Substitutions in a minibinder against a stage 0 sporulation protein A homolog

The target was a bacterial stage 0 sporulation protein A homolog.

Target sequence: MINIAICDDNKAMLDYLSREIGECFQEALVNTKISSFDSGKAFVLSHRSTPFDVVFLDIVMPDINGFDVAKIVRQISDETYIIFITTENNLVYDSFDFQPFNFIPKGKTHILEQKLKQVIEKLIIHISAREKVFINGALDSKHYVSPMEILYIKSNVNNAEFHLKSDTEYVRCKLDIIFSSLNHYIFARPHNRFIVNMKHIKRINFPTCEILLDNGETLPISRGYKKIFEQEYIQFTRNFI

Starting binder sequence: DDDDDDDREVFRLAGSTFTALYESDKDIDPLALEALDAAFAYVRGFDRERVRRRLEAIAEEAARRLQ

Structure prediction before any mutation:
């Protein structure tokens, strides 16, 4: 369940955004809880008590500036997604300091609806790609890790080797089963014996069928997987670049 | 260290591209929104070189449309 805040001092806009944002997530079959705040101070009070996953935030509000609100959000967590929605388009330059997910100008209703849908579709992909991965490792090492901890997974007969940033963990499981349990937004299969986290790819040499990872290791691309892997990587770049 | 200067240049390119394309209230040019998407991707830090190249291509297309 994703906890969402909407913060705008205009009550008609709050009602509109709550409906439109709710419909976008409902169409994507994503379970959400939406809380509306008609003041920045009311939002901040609630966020300090129980932080939201996402905040849709107006910048110009009478009680507290939305940038000051965003500053407080960033003091609490870098993981909260901030989406600015404002009539003040010239403030886009200043918004970058707060590491927002996006900035949506308030325009005509149909344009706002289109942009909200596009942003939320991309947001859902980014949230899904963050979901923790369960590792049922050997030697009683059952735990969850961030997907970013996983560089690649290698098949070794009856074991899968999870090559993490910190260590290597061994799981008695077939690679096919592991791959089916992973999100395919950032995990792809370039080879029968490998699953790669595409966020850790430094570069791909398609003519030589080699993947260079950020840590300097190389992984092969097999002929049977090359076309599919190339398509997956292109989609990955569209979603995250 | 000059990392902040590089970041400011990317942000200025994205902001100027957005501003140049977003002068009409009728419709927001999709290219203006693409420029913002690229800038926010750059802030997130993944594959900064490719994101910069994408933003430059967007800015070139924007300039062509405004001629």
């Amino acid at each position: 369940m994703i906890n969402i805040a909407i913060c705008d001092d205009n009550k008609a806009m709050l009602d509109y955004l709550s409906r439109e944002i709710g419909e976008c997530f409902q169409e994507a079959l994503v379970n959400t809880k939406i809380s509306s705040f008609d003041s920045g101070k009311a939002f901040v009070l609630s966020h300090r008590s129980t932080p939201f996953d996402v905040v849709f935030l107006d910048i110009v509000m009478p009680d507290i500036n939305g940038f000051d609100v965003a500053k407080i959000v960033r003091q609490i967590s870098d993981e909260t997604y901030i989406i600015f929605i404002t009539t003040e388009n010239n403030l886009v330059y200043d918004s970058f300091d707060f590491q927002p997910f996006n900035f949506i100008p308030k325009g005509k209703t149909h344009i706002l609806e289109q942009k909200l849908k596009q942003v939320i579709e991309k947001l859902i992909i980014h949230i899904s790609a963050r979901e923790k991965v369960f590792i049922n490792g050997a030697l009683d090492s059952k735990h969850y890790v961030s997907p970013m901890e996983i560089l690649y997974i290698k098949s070794n007969v009856n074991n899968a080797e999870f090559h993490l940033k910190s260590d290597t963990e061994y799981v008695r499981c077939k690679l096919d089963i592991i791959f089916s349990s992973l999100n395919h937004y950032i995990f792809a299969r370039p080879h029968n014996r490998f699953i790669v986290n595409m966020k850790h790819i430094k570069r791909i040499n398609f003519p030589t069928c080699e993947i260079l990872l950020d840590n300097g290791e190389t992984l092969p691309i097999s002929r049977g997987y090359k076309k599919i892997f190339e398509q997956e990587y292109i989609q990955f770049t569209r979603n995250f670049i | 260290d000059d990392d902040d200067d590089d970041d400011r240049e990317v942000f200025r390119l994205a902001g100027s591209t957005f501003t140049a394309l977003y002068e009409s209230d009728k419709d927001i040019d999709p290219l203006a929104l693409e420029a913002l998407d690229a800038a926010f991707a750059y802030v997130r830090g993944f594959d900064r070189e490719r994101v910069r190249r994408r933003l430059e291509a967007i800015a070139e297309e924007a300039a062509r449309r405004l001629q």

Every structure and outcome here was predicted by computation, and none was measured.

Round 1 tested V51M, and the variant's predicted bond with the target was stronger than the starting design's. In the binder's third helix, both valine and methionine rested against target I241, so the contacts did not explain the gain, though longer reach may have helped. Elsewhere, binder F11 and R12 engaged target Y93, while S16 and Y22 lost hydrogen bonds to target Y93 and N89, respectively. This variant became the template.

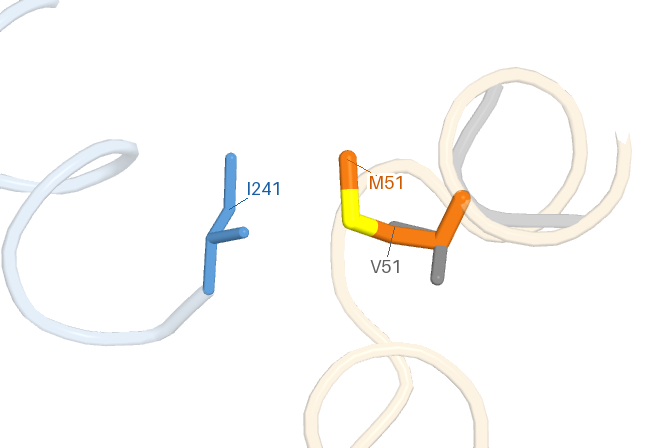
V51M near target I241, with the old binder laid onto the new pose, the old side chain gray, the new one orange and target residues blue. In every panel, a dashed line is a polar contact in that particular model; some don't hold up in repeat predictions, and the text doesn't count them.

In round 2, following F11Y, predicted affinity increased relative to the template. Both rings at this position in the first helix lay against target Y93 and F96, and the added hydroxyl found no hydrogen-bond partner on the target. Tyrosine may have suited a partly exposed site by keeping aromatic packing while offering water a polar tip. Binder Y22 also settled against target N89 and P105. F11Y was carried forward.

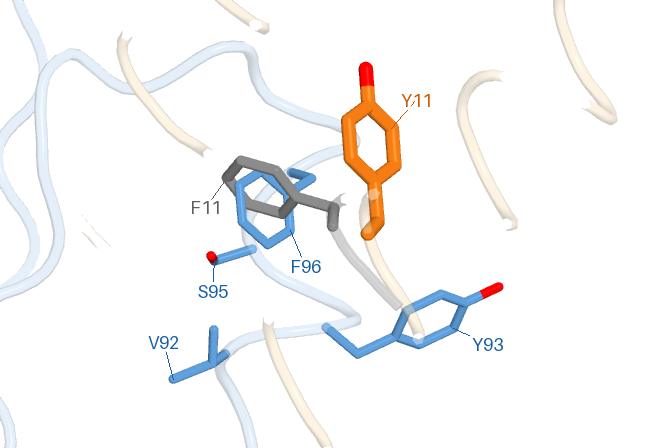
F11Y with target V92, Y93, S95 and F96.

The read on D47H in round 3 was probably no real difference in predicted affinity. The aspartate, in the loop between the binder's second and third helices, had no lasting contact with the target. Histidine reached target T237, but that small patch apparently added little. The template was unchanged.

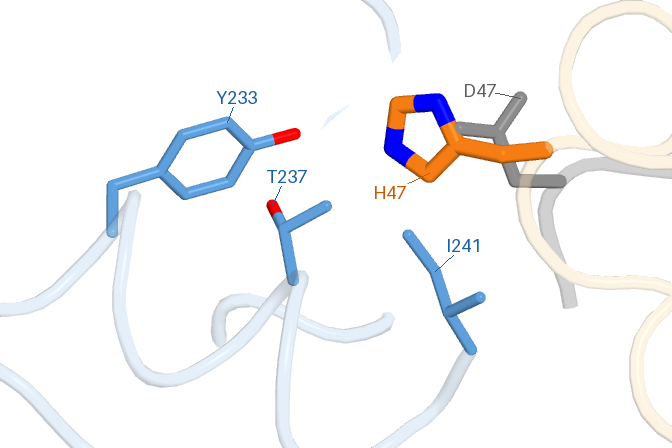
D47H with target Y233, T237 and I241.

For I28D in round 4, the model expected binding to rise. Isoleucine, in the loop after the first helix, had leaned on target K108 and I111, whereas aspartate made no steady contact. Nearby, however, binder D29 formed a salt bridge with target K108, and binder L33 met target I111. The benefit may therefore have been indirect, through a loop that sat differently or an extra negative charge near the lysine. I28D joined the template.

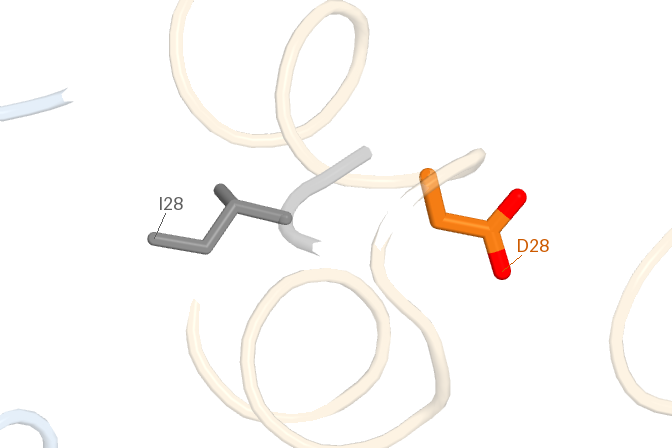
I28D, with the old binder laid onto the new pose and no target residue near enough to draw.

With G15A in round 5, predicted binding stayed put. Glycine in the first helix had only grazed target V92 and Y93, and alanine's methyl group settled against Y93. Alanine also generally favors a helix. Possibly offsetting this, binder R8 lost its packing with target Y93 and its salt bridge to target D97, although new polar contacts formed elsewhere. The template kept glycine.

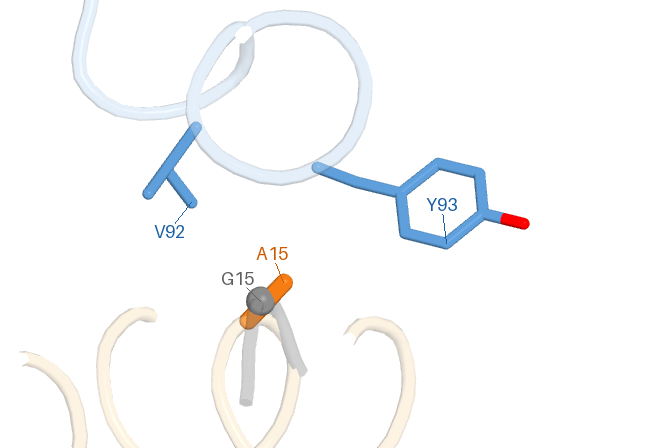
G15A with target V92 and Y93.

In round 6, P30R+V43Q appeared in the model to leave the binder better at binding the target. Both positions lay in the second helix, and neither proline nor arginine at 30 held a target contact. Valine at 43 had packed against target F96. Glutamine kept that contact, reached target Q99 and hydrogen-bonded to the backbone of target P100. An amide beside exposed backbone was a plausible source of the gain, but neither substitution was tested alone. Both were carried forward.

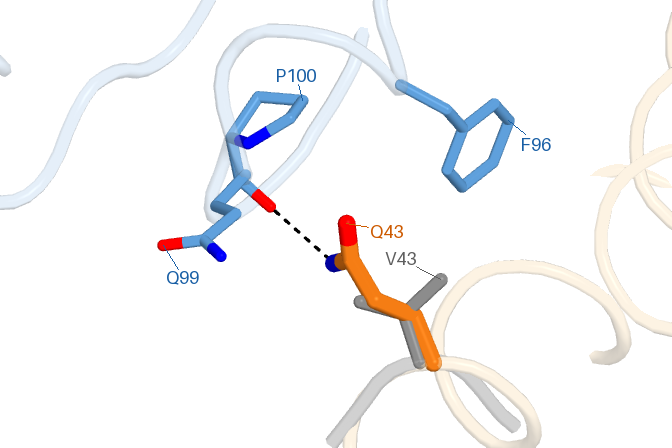
V43Q with target F96, Q99 and P100.

In round 7, the D3E variant's modelled bond with the target was as strong as the template's. The substitution lengthened a side chain in the binder's acidic N-terminal tail without changing its charge, and neither residue engaged the target. It was not retained.

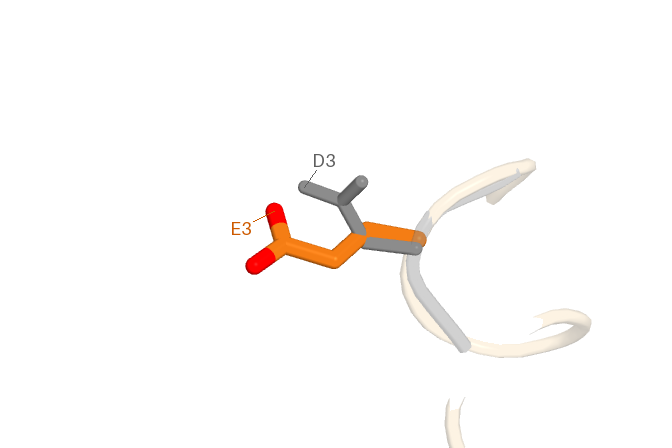
D3E, with no target residue near enough to draw.

Following D29T in round 8, predicted affinity was maintained. Aspartate, at the start of the second helix, had packed against target K108 and formed a salt bridge with it. Threonine hydrogen-bonded to the same lysine and touched target I111. The even trade suggested that a neutral polar group with some packing could stand in for the charge. The template kept D29.

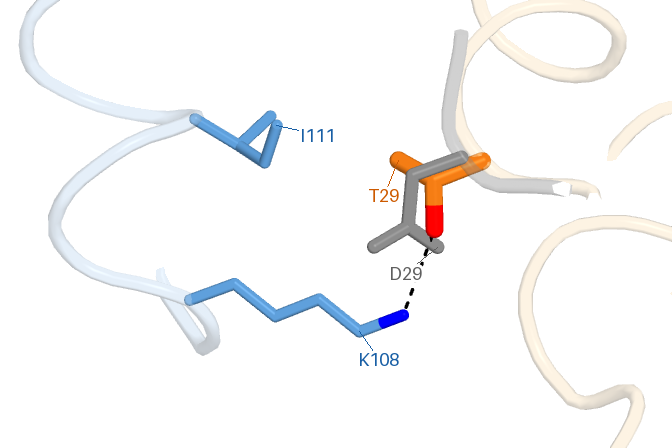
D29T with target K108 and I111.

The model's read on F46H in round 9 was probably no real change in affinity. From the loop after the second helix, phenylalanine had contacted target F236 and F240. Histidine kept F236 and exchanged F240 for target T237. This patch seemed to accept a smaller, more polar ring without rewarding it, and F46 stayed.

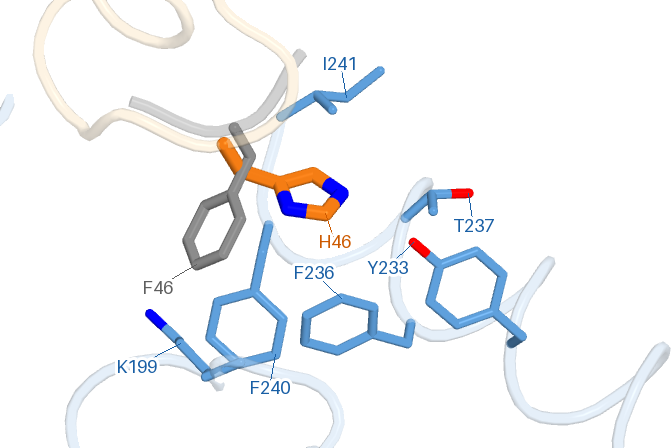
F46H with target K199, Y233, F236, T237, F240 and I241.

Round 10 returned to D47H, now on the template carrying I28D and P30R+V43Q, and the model expected binding to hold. As in round 3, histidine touched target T237 where the loop aspartate had no stable partner. That contact again seemed to matter little, and the substitution was set aside.

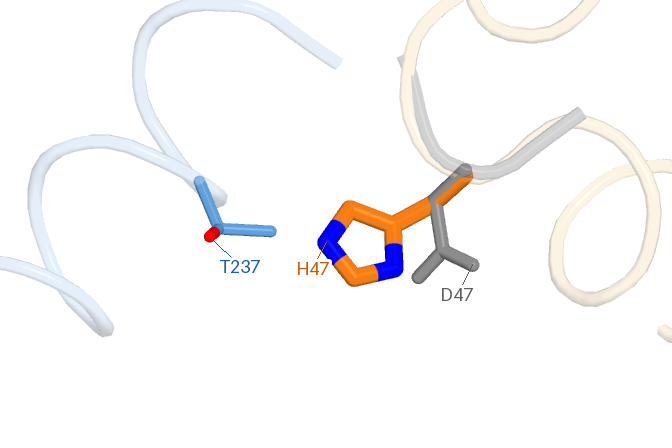
D47H with target T237.

With Y22D in round 11, predicted binding went down. Tyrosine, in the first helix, had spread across target N89, P105, K108 and I111, with a backbone hydrogen bond to K108. Aspartate reached only N89, packing against it and forming a hydrogen bond. That bond apparently could not replace the broad surface covered by the ring, and the new charge did not pair with the lysine. Y22 was kept.

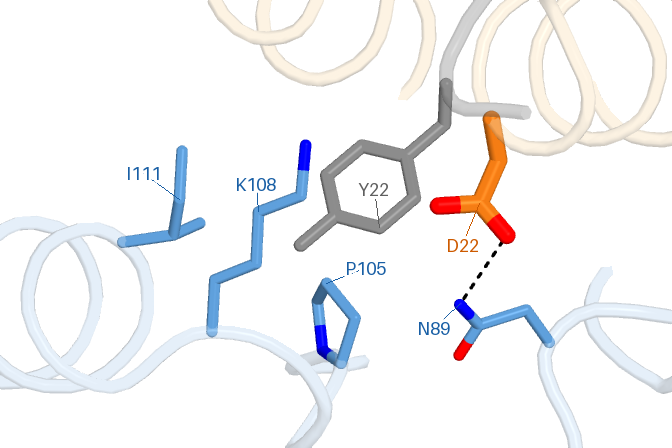
Y22D with target N89, P105, K108 and I111.

In round 12, F18L appeared in the model to leave the binder worse at binding the target. Phenylalanine, a helical turn before Y22, had touched target N89, V92 and P105, while leucine kept only V92. Binder T19 and Y22 also lost hydrogen bonds to target N89 and K108, respectively. Binder L36 picked up target F103 and P105, evidently without compensating. The site seemed to need the ring's size and shape as well as its hydrophobicity, and F18 remained.

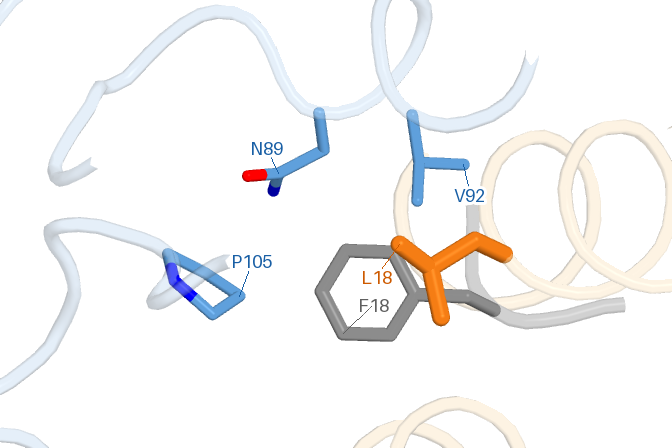
F18L with target N89, V92 and P105.

In round 13, the M51Q variant's predicted bond with the target matched the template's. Methionine in the third helix had packed against target I241, which glutamine barely brushed. Close hydrophobic contact was thus unlikely to explain round 1. Both residues are longer than valine and more at home in a helix, which may have mattered more. The template kept methionine.

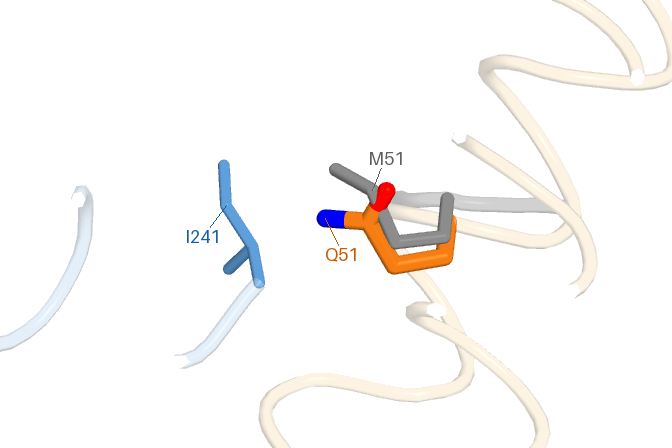
M51Q near target I241.

Following D29A+Q43Y in round 14, predicted affinity decreased. At the start of the second helix, alanine gave up the salt bridge to target K108 and only skimmed target I111. Near the other end, tyrosine still packed against target F96 and Q99 but lacked glutamine's hydrogen bond to the backbone of P100. Binder T19 and A39 also lost contact with target N89 and F96, respectively. Removing polar links at both ends plausibly caused the loss, though the blame could not be divided. Neither substitution was kept.

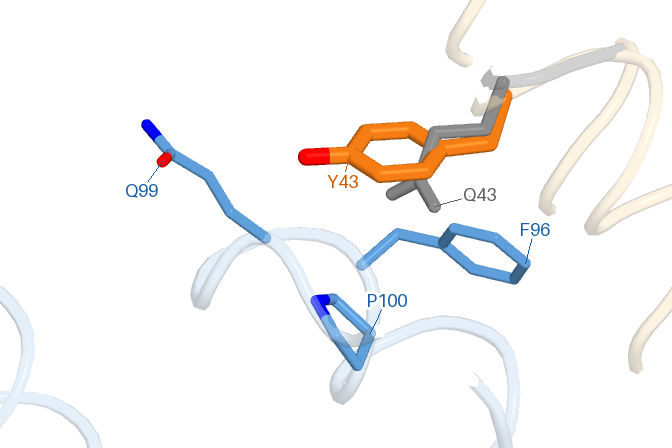
Q43Y with target F96, Q99 and P100.

The model's read on G15A+T19L+D47H in round 15 was probably a gain in affinity. In the first helix, A15 rested against target Y93, and L19 traded threonine's hydrogen bond to the backbone of target N89 for packing against N89 and N90. In the loop, H47 only grazed target Y233, F236 and T237. Elsewhere, binder D37 gained a hydrogen bond to target N102, and Q43 gained one to the backbone of target F96. G15A and D47H had each been neutral alone, which pointed toward T19L or a combined effect, but T19L was never isolated. All three entered the template.

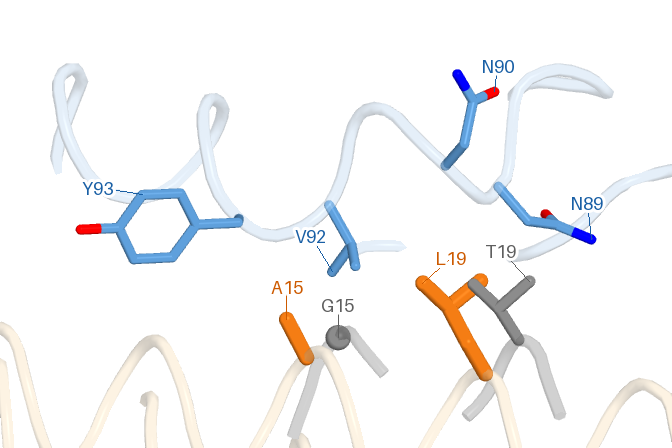
T19L and G15A with target N89, N90, V92 and Y93.

For D2N in round 16, the model expected binding to hold. The substitution removed a negative charge from the N-terminal tail, where neither aspartate nor asparagine had a steady target contact. The template was left as it was.

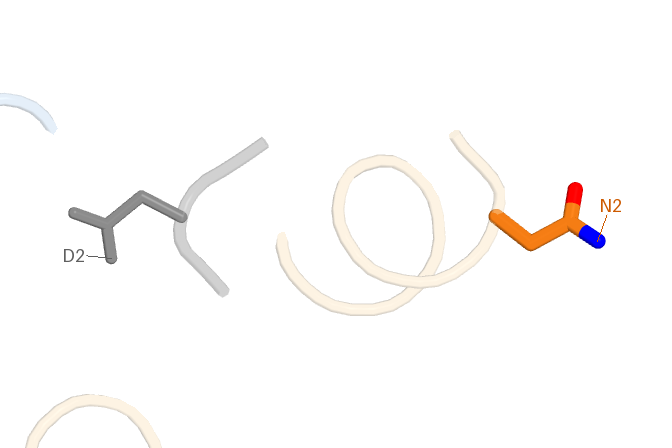
D2N, with the old binder laid onto the new pose and no target residue near enough to draw.

The best design overall came from round 15 and carried F11Y+G15A+T19L+I28D+P30R+V43Q+D47H+V51M. Its predicted binding was far better than the starting design's, and its interface was modelled with confidence.

Final binder sequence: DDDDDDDREVYRLAASTFLALYESDKDDDRLALEALDAAFAYQRGFHRERMRRRLEAIAEEAARRLQ

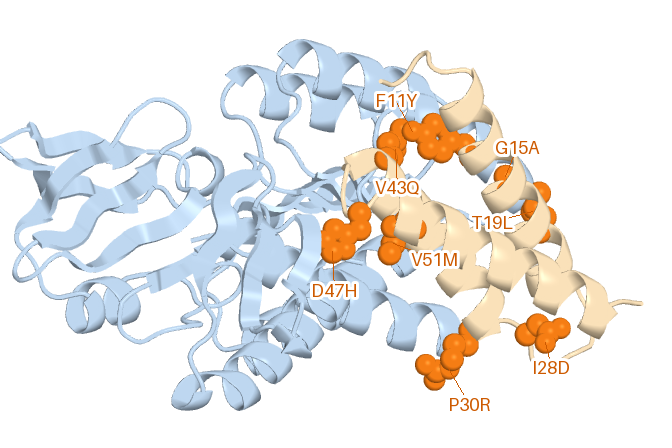
The whole final complex, with the target pale blue, the binder pale orange and side chains that differ from the start shown as orange spheres.

For this target, the predictions favored large aromatic side chains on the binder's first helix: F18 against target N89, V92 and P105, Y22 against target N89, P105 and K108, and Y11 against target Y93 and F96. Alanine at 15 and leucine at 19 fitted beside them as part of a favorable combination. On the second helix, hydrophobic L33, L36, A39 and F40 covered a target surface including V92, F96, F103 and P105, though these positions were never varied.

Around that core, the favored designs placed polar groups where the target offered partners: aspartate or threonine at 29 for target K108, glutamine at 43 for the target backbone at F96 or P100, and the untested R8, D37 and R44 for target D97, K115 and the F101 backbone, respectively. The predictions preferred aspartate to isoleucine at 28 and a long side chain to valine at 51, accepted either tested ring at 46, and were indifferent to the single substitutions at 2, 3 and 47. They argued against shrinking F18 to leucine, replacing Y22 with a short acidic residue, or removing the polar contacts at 29 and 43 together.